Interviewer: The target is a UspA domain-containing protein from Aeromicrobium: MRSLLGLVTGSEDGDAAPRGPALPSRQSMAGVVPVDAVDERAREALGTALSMAPRRVVAVHVCRTPESARAFTRSWEEWEPGVPLVLLDPVRTDGDEVADSVADYVGRRHTAHQTLVVLTERPASSRSSRRPTSGAEALEAALLPLPHVVVCRHRTASSPAAPSPRPTVVPDLP

The starting design is a 76-residue minibinder: MRAVYDNEKYRIEAEIDDDGKVRVSLYRKNEKGEYEPVPEYFDMKSFPVPELGEEEALEYFLQFVLFLLKQYLESQ

A model of the two together, with the target as the first chain:
């Protein structure tokens, strides 16, 4: 099979731009981290985004009022994560207001050709995860129609399980 | 569709389903040279790649996922 069409075949016209999407690079990737609150989930999501796309991560927060925007900005500045904060006005929607506002922002950017959106959710557990953050599912649904966007959900295992089988080293010997 | 990447330090296994969702398994080598599971879970979902056909888009997305996870593991 050919390599990805248009990504690795190169330009047919010499220095002309590639016709298909470029393979991702550290410089072409943008990271967007939706943040509802300054908390452990936000810290984990930012860490993951910075690990994957270290040069272009912004956090986004949806605010309904100037007062809440100022309060959230103050908390962000006290935390000093070293990541820019973008405040979003809510879009008008009969769907999920936060998810649709983030998707509107992502869809309107003139930035990198690939956008990574990082969401962190708590590991599944029988009690605390009974009320999953509907934001993550709603965000995925709202982002689904956008080209060149990858949504990454990251979670750490919450309960020890028997170790998964390790890859077996196959000896060369008979 | 499935892809595996490994080297002297780590191994990534990724599998993409018909819906474009990728399941990921990560491993690191211990001091004995044996792979141990990394207790981190990543679910990544493919979005439209309108420049490509259906199968090529899945291959592109899988390479994209491998790139992201290599970046993640190298930063740890």
């Amino acid at each position: 099979m050919r390599s990805l069409l248009g990504l690795v075949t190169g330009s047919e016209d010499g220095d002309a731009a590639p016709r298909g999407p470029a393979l991702p690079s550290r410089q072409s990737m943008a990271g967007v981290v939706p943040v509802d609150a300054v908390d452990e989930r936000a810290r984990e999501a930012l860490g993951t985004a910075l690990s994957m796309a270290p040069r272009r991560v912004v956090a986004v927060h949806v605010c309904r009022t100037p007062e809440s925007a100022r309060a959230f900005t103050r908390s962000w500045e006290e935390w000093e994560p070293g990541v820019p904060l973008v405040l979003l006005d809510p879009v008008r929607t009969d769907g999920d207001e936060v998810a649709d506002s983030v998707a509107d922002y992502v869809g309107r950017r003139h930035t990198a050709h690939q956008t990574l959106v990082v969401l962190t959710e708590r590991p599944a557990s029988s009690r605390s995860s009974r009320r999953p953050t509907s934001g993550a599912e709603a965000l995925e649904a709202a982002l689904l129609p956008l080209p060149h966007v990858v949504v990454c959900r990251h979670r750490t295992a919450s309960s020890p399980a028997a170790p998964s089988p390790r890859p077996t080293v196959v000896p060369d010997l008979p | 569709m499935r892809a595996v990447y490994d080297n002297e330090k780590y191994r990534i296994e990724a599998e993409i389903d018909d819906d474009g969702k990728v399941r990921v398994s990560l491993y690191r080598k211990n001091e004995k040279g044996e792979y141990e599971p990394v207790p981190e879970y990543f679910d990544m979902k493919s979005f439209p790649v309108p420049e490509l056909g259906e199968e090529e888009a899945l291959e592109y997305f899988l390479q994209f996922v491998l790139f992201l996870l290599k970046q993640y593991l190298e930063s740890q």

Where do they meet?

Designer: The binder's fourth strand pairs with the target strand running from Val151 to Arg155. Beside it, the binder's helix covers target Met29, Met52 and Leu116. All structures and binding outcomes here are computer predictions, not measurements.

Interviewer: The first trial makes Phe42His and Phe67Leu. Binder Phe42, on the pairing strand, touches target Met52, Cys152 and His154, while Phe67, in the helix, lies against target Pro24 through Arg26 and Met29. Does predicted affinity rise or fall?

Designer: It falls sharply, so the starting design remains the parent sequence. No reliable pose emerges. Replacing two large nonpolar rings probably removes too much packing, though I can't divide the blame.

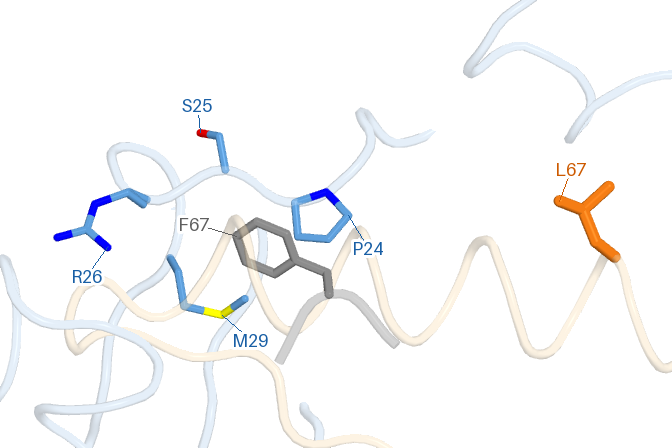
Phe67Leu on the earlier pose near target Pro24, Arg26 and Met29, with the old side chain gray, the new one orange and target residues blue. The close-ups each come from a single predicted structure, whose polar contacts are dashed; the discussion ignores those that don't recur across predictions.

Interviewer: Next, Phe42Ile changes that same strand residue, and Glu55Ala a helix residue with no lasting target contact. True or false: the variant is predicted to bind less tightly.

Designer: True, much less tightly. The binder shifts, and Ile42 reaches only target Met52. Binder Glu40 also loses its hydrogen bonds. A branched side chain may be unable to span the ring's patch.

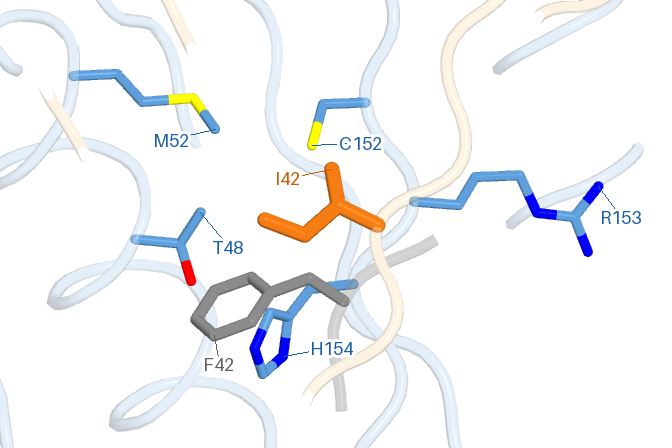
Phe42Ile with target Met52, Cys152 and His154.

Interviewer: Take Met44Phe, Lys45Ser and Gln71Asn. On the strand, Met44 touches target Cys152 and Lys45 pairs with the target's Val151 backbone. Helix residue Gln71 meets target Arg26 and Met52. Is this a stronger predicted partner?

Designer: Yes, and it becomes the parent sequence. Phe44 covers target Met52, Val150 and Cys152. Ser45 keeps the pairing, touches target Leu144 and hydrogen-bonds to Glu140. Asn71 hydrogen-bonds to target Arg26 and the Met52 backbone. Fuller packing and short polar side chains may both help.

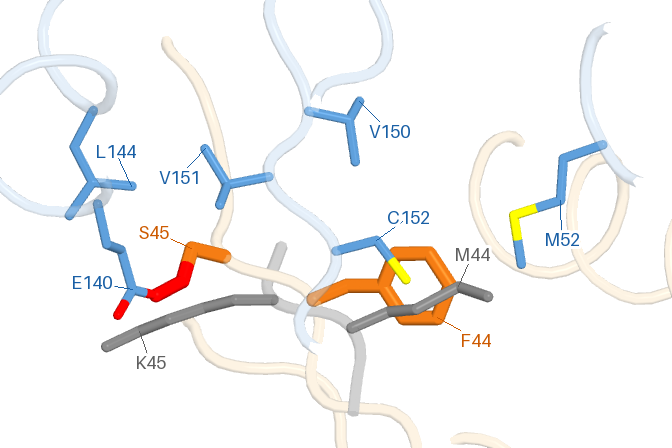
Lys45Ser and Met44Phe with target Met52, Glu140, Val150 and Cys152.

Interviewer: Now Phe44Tyr, Phe67Ile and Leu68Glu. Phe44 and Phe67 sit as described, and helix residue Leu68 rests on target Met29, Met52 and Leu116. Is affinity expected to gain or lose?

Designer: The predicted loss is large, with no trustworthy pose. Burying glutamate's charge among nonpolar residues is a likely cost, but either ring change could contribute.

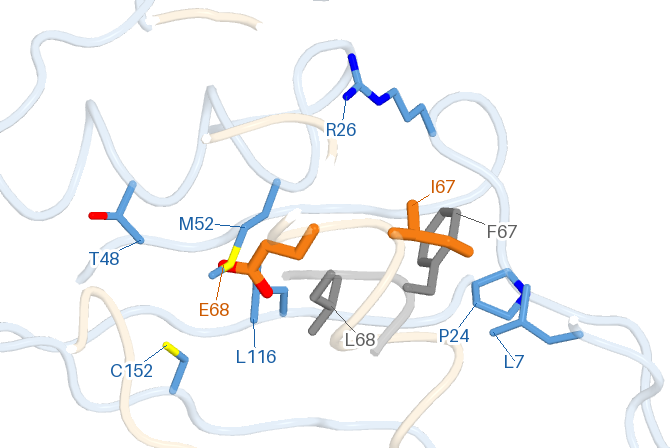
Phe67Ile and Leu68Glu on the earlier pose near target Pro24, Arg26, Met52 and Leu116.

Interviewer: Glu40Asp comes with Phe42Tyr. Strand residue Glu40 hydrogen-bonds to target His154 and Thr156, beside Phe42's patch. True or false: modelled binding weakens.

Designer: True, it weakens. Tyr42 keeps the ring's contacts and adds target Thr48, but the binder moves, and Asp40 touches His154 without either hydrogen bond. Binder Ser45 also loses its bond to target Glu140. Those losses may outweigh the added packing.

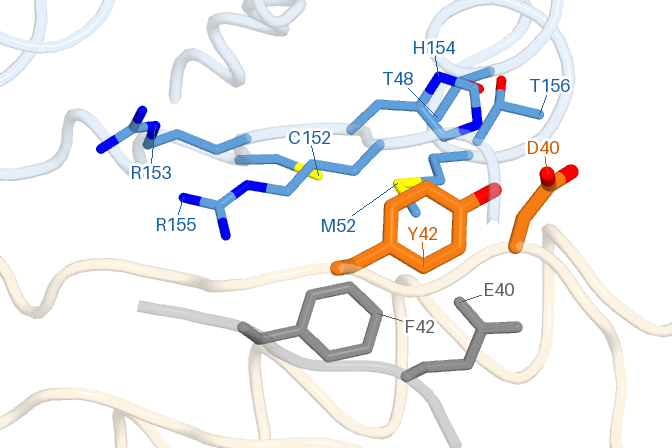
Phe42Tyr and Glu40Asp with target Thr48, Met52, His154 and Thr156.

Interviewer: What about Asp43Glu, Phe44Met and Gln76Arg? Asp43 pairs with the target's Arg153 backbone, Phe44 covers target Met52, Val150 and Cys152, and terminal Gln76 grazes target Ser51. A stronger partner in the model?

Designer: No, an equivalent one, so the parent sequence stays. Glu43 adds a salt bridge to target Arg153, Met44 keeps the ring's partners, and Arg76 still only grazes Ser51. Methionine seems workable at 44, unless the bridge masks a cost.

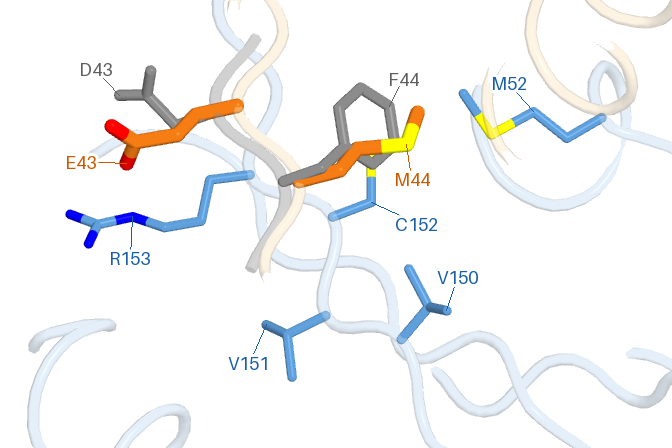
Phe44Met and Asp43Glu with target Met52, Val150, Cys152 and Arg153.

Interviewer: Glu40Asp returns with Phe42Trp, again changing the two residues that touch target His154. Does computed affinity go up or down?

Designer: It stays about level. Trp42 keeps the ring's contacts and adds target Thr48, while Asp40 only brushes target Arg155. With Asp40 in both variants, tryptophan fares better than tyrosine, perhaps by offering more nonpolar surface.

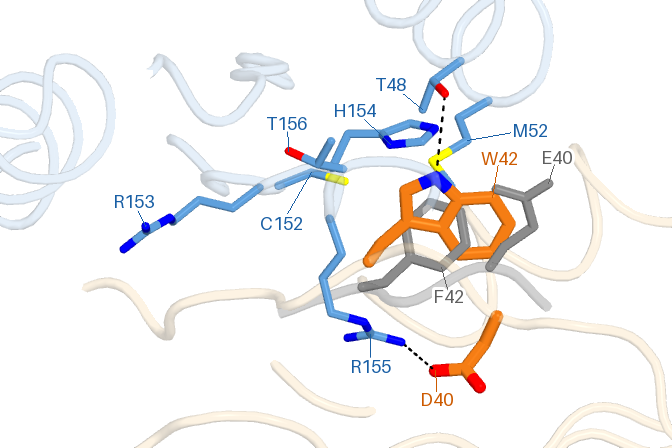
Phe42Trp and Glu40Asp with target Thr48, Met52, His154 and Arg155.

Interviewer: Consider Glu51Asn, Glu59Lys and Ser75Thr. Loop residue Glu51 hydrogen-bonds to target His148. In the helix, Glu59 skims target Arg2 and Leu4, and Ser75 hydrogen-bonds to target Ser51. True or false: predicted binding loosens.

Designer: False, it is roughly equal. Asn51 and Lys59 make no lasting contact, and Thr75 touches target Ser51 without bonding. These peripheral hydrogen bonds probably contribute little.

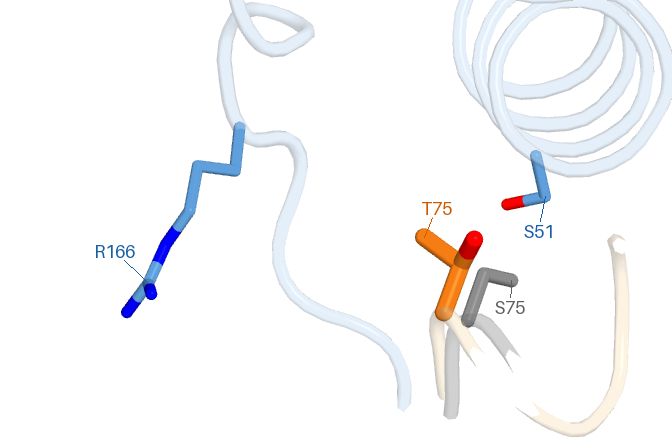
Ser75Thr with target Ser51 and Arg166.

Interviewer: Then Lys21Phe and Phe44Met. Lys21, on the third strand, forms a salt bridge with target Glu140 near the like-charged Arg153, and Phe44 fills its nonpolar patch. Does the model give a stronger partner?

Designer: No, a weaker one. Met44 keeps its partners, but Phe21 finds none, and the shifted binder loses Ser45's bond to target Glu140 too. Since methionine was tolerated earlier, I suspect the loss of both links to Glu140.

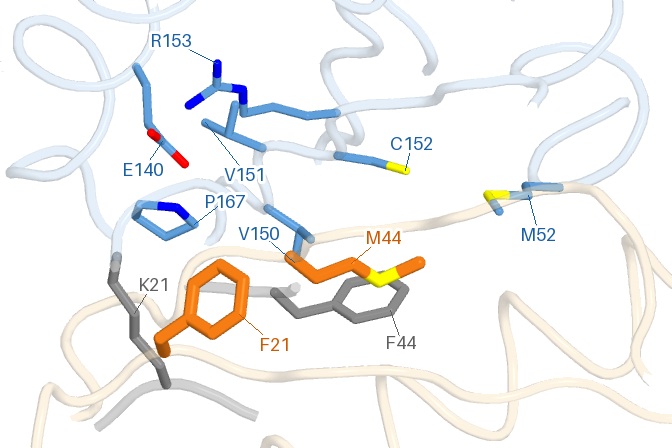
Phe44Met and Lys21Phe with target Met52, Glu140, Cys152 and Arg153.

Interviewer: Glu40Asp now accompanies Phe64Asn. Glu40 bonds to target His154 and Thr156, and helix residue Phe64 lies on target Pro24, Met29, Gln114 and Val150. Is predicted affinity gained or lost?

Designer: It is gained, making this the parent sequence. In a shifted pose, Asp40 bonds to target His154 and forms a salt bridge with Arg122, while Asn64 hardly reaches target Met29. The binder's first strand picks up the target's tail at Ser164, Pro167 and Val170. Asp40 brought no gain in earlier combinations, so the smaller residue at 64 may permit a better overall fit.

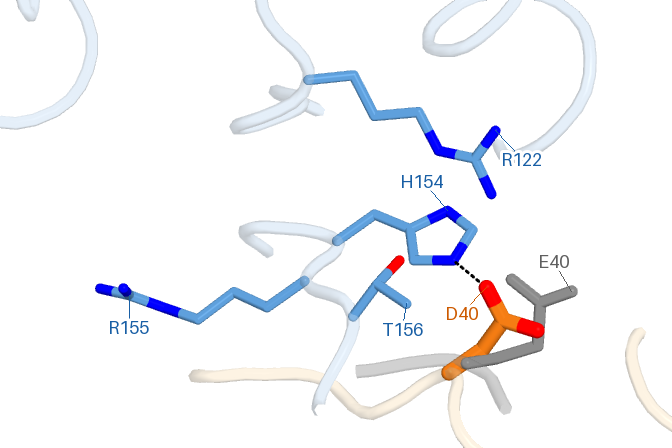
Glu40Asp with target Arg122, His154 and Thr156, the previous binder overlaid on the new pose.

Interviewer: Next are Pro37Asp, Phe44Ala and Phe61Tyr. Loop residue Pro37 touches target Pro160, Phe44 now covers target Val150 and Cys152, and helix residue Phe61 has no stable contact. True or false: binding is expected to weaken.

Designer: True, greatly, and the model finds no dependable pose. Alanine probably leaves a hollow at 44, although the other mutations could also matter.

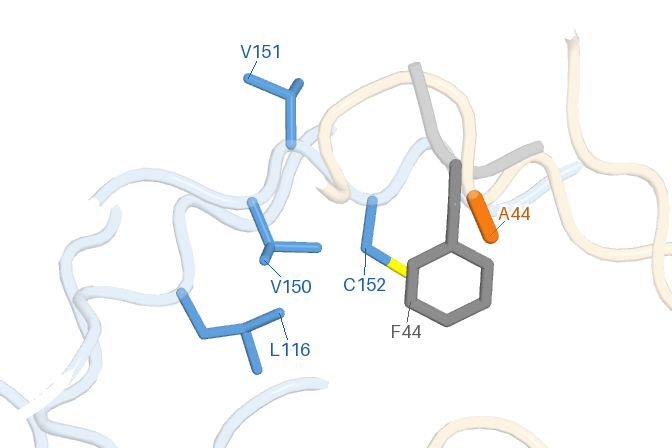
Phe44Ala on the earlier pose near target Leu116, Val150 and Cys152.

Interviewer: Ala3Ile and Asp6Asn alter the first strand, where Ala3 grazes target Val170 and Asp6 has no regular partner. A stronger predicted partner?

Designer: No, a far weaker one. Ile3 reaches target Leu173 and Asn6 stays unengaged, while binder Arg11, Glu59 and Gln63 lose contacts with the target's tail. That hardly explains so large a drop.

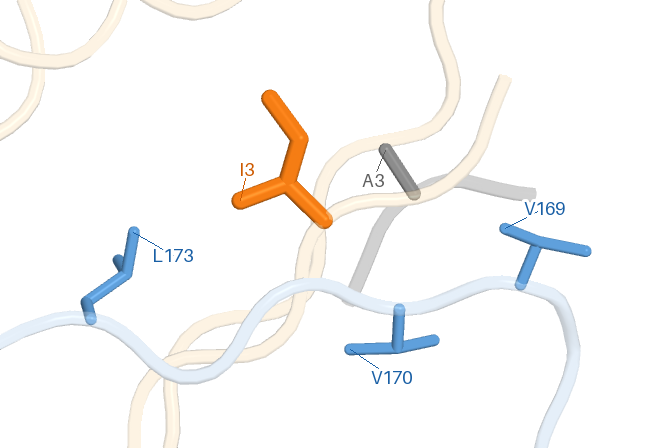
Ala3Ile with target Val169, Val170 and Leu173.

Interviewer: On that strand again come Arg2Tyr, Val4Ile and Tyr5Asn. Arg2 touches target Ser164, Val4 meets target Pro167 and Thr168 and pairs with Val170, and Tyr5 hydrogen-bonds to target Asp172. Which way does modelled affinity move?

Designer: Down. The pose shifts and none of the new residues holds a contact. Releasing the target's tail is the likely cost.

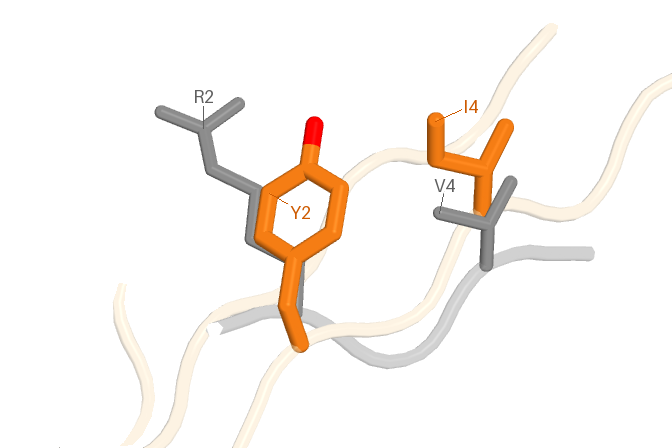
Val4Ile and Arg2Tyr, the previous binder overlaid on the new pose, with no target residue close enough to draw.

Interviewer: Take Ser45Asn and Glu55Ile. Ser45 touches target Glu140 and pairs with Val151, while Glu55 has no lasting contact. True or false: the variant is predicted to bind less tightly.

Designer: True, less tightly, and in a different pose. Asn45 keeps the backbone pairing but trades target Glu140 for Leu144, and Ile55 stays unengaged. Asparagine may fit less well than serine, though an exposed isoleucine could also hurt.

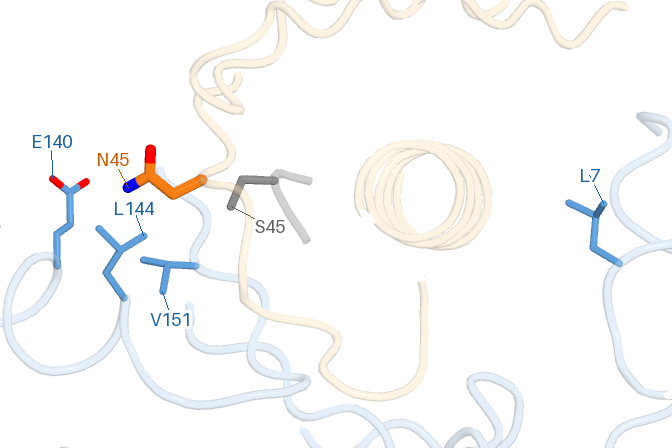
Ser45Asn with target Glu140, Leu144 and Val151.

Interviewer: Now Val22Leu, Phe42Val and Val65Asn. Neither Val22, on the third strand, nor Val65, in the helix, holds the target. Phe42 spans target Thr48, Met52, Cys152 and His154. Is the computed partner stronger?

Designer: No, weaker. Val42 loses target Thr48 and Met52, and the shifted binder gives up tail contacts. Leu22 stays out of contact, while Asn65 hydrogen-bonds to target Gln114. Valine seems too small here, though the other changes might disturb the binder's fold.

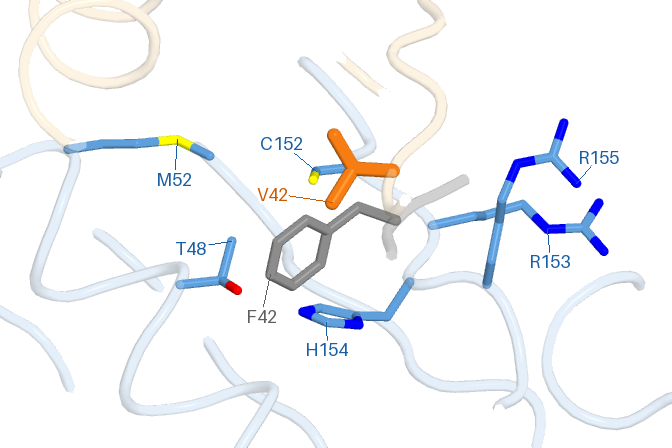
Phe42Val with target Thr48, Met52, Cys152 and His154.

Interviewer: Val38Pro and Phe47Gln change loops flanking the pairing strand. Val38 brushes target Pro160, and Phe47 lies against target Gln114 and Val150. Does predicted affinity rise or fall?

Designer: It rises, and this becomes the parent sequence. Pro38 rests on target Thr156 and Ala157, and Gln47 on target Pro145. As the binder shifts, Asp40 bonds to target Thr156 and Phe44 regains target Met52, although some tail contacts go. Proline may stiffen the approach to the strand, but neither mutation is tested alone.

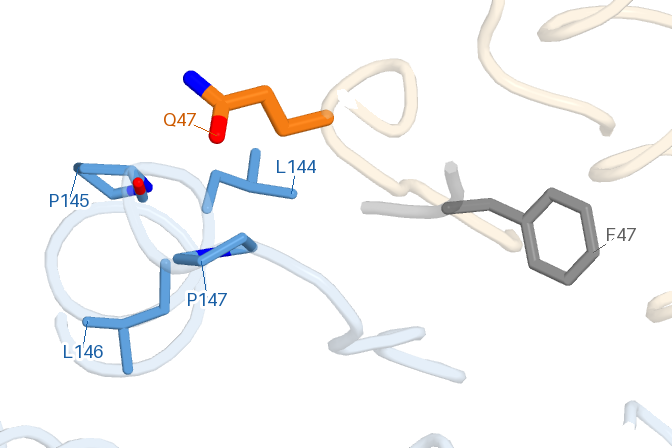
Phe47Gln with target Leu144, Pro145 and Pro147, the previous binder overlaid on the new pose.

Interviewer: Consider Pro38Val, Phe44Thr and Asn64Phe. Pro38 touches target Thr156 and Ala157, and Phe44 target Met52 and Cys152. Asn64 now meets target Arg26 and Met29 and hydrogen-bonds to Gln114. True or false: modelled binding weakens.

Designer: True, it weakens. Val38 loses contact and Thr44 keeps only target Cys152. Phe64 recovers broad packing, including target Pro24, Met29 and Val150, but that apparently cannot offset the losses along the strand.

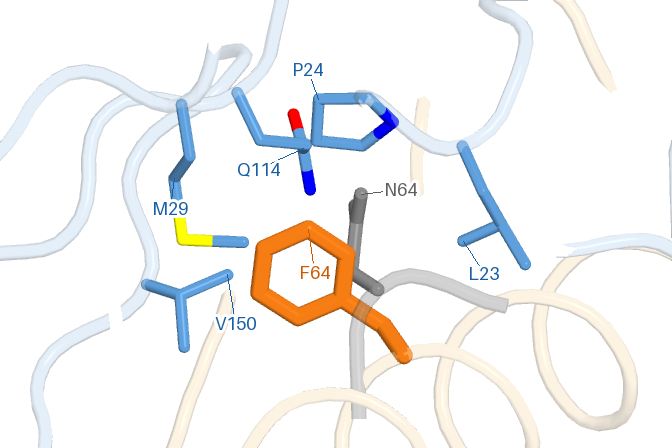
Asn64Phe with target Pro24, Met29, Gln114 and Val150, the previous binder overlaid on the new pose.

Interviewer: And Glu13Ser with Phe42Asn? Glu13, on the second strand, forms a salt bridge with target Arg166, and Phe42 covers target Met52, Cys152 and His154. A stronger predicted partner?

Designer: No, a much weaker one. Ser13 loses the bridge. Asn42 touches target Cys152 and hydrogen-bonds to His154 but leaves Met52, and the shift breaks binder Lys21's bridge to target Glu140. A hydrogen bond seems a poor substitute for the ring.

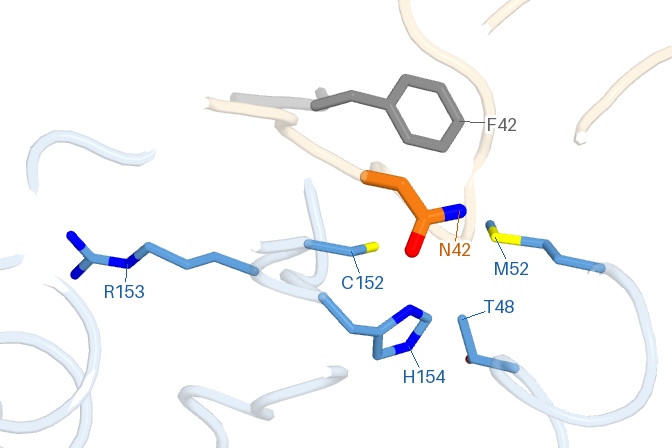
Phe42Asn with target Met52, Cys152 and His154, the previous binder overlaid on the new pose.

Interviewer: Which design comes out best overall?

Designer: It carries Val38Pro, Glu40Asp, Met44Phe, Lys45Ser, Phe47Gln, Phe64Asn and Gln71Asn, and is predicted to bind far better than the start, with a confidently modelled interface. Its sequence is: MRAVYDNEKYRIEAEIDDDGKVRVSLYRKNEKGEYEPPPDYFDFSSQPVPELGEEEALEYFLQNVLFLLKNYLESQ

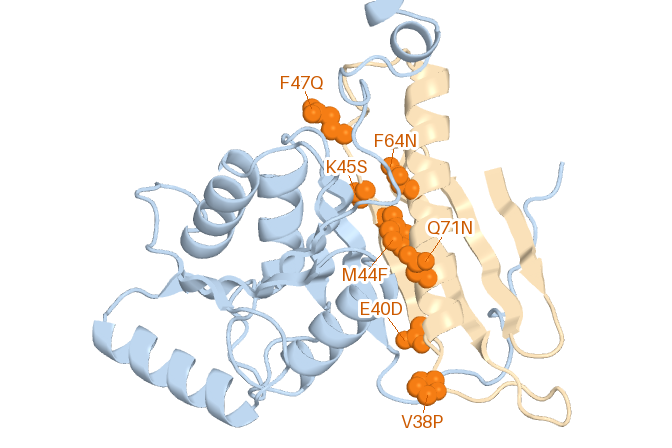
The final complex, with the target pale blue, the binder pale orange and side chains changed from the start as orange spheres.

Interviewer: What does this target want from a binder?

Designer: The predictions favor a strand paired along target Val151 to Arg155, with large nonpolar side chains over Met52 and Cys152. That means phenylalanine or possibly tryptophan at binder position 42, and phenylalanine or possibly methionine at 44. In the helix, they favor keeping Phe67 and Leu68.

Around that core, they favor binder Lys21 and Ser45 facing target Glu140, Asp40 bonding to target His154 and Thr156, and Glu13 facing target Arg166. Binder Pro38, Gln47, Asn64 and Asn71 belong to improved combinations, so not every aromatic contact needs keeping.

They disfavor small or polar residues at 42 and 44, a charge at 68, and the changes tried on the first strand. Since every trial combines mutations, the recurring patterns at 42 and 44 are the firmest guide.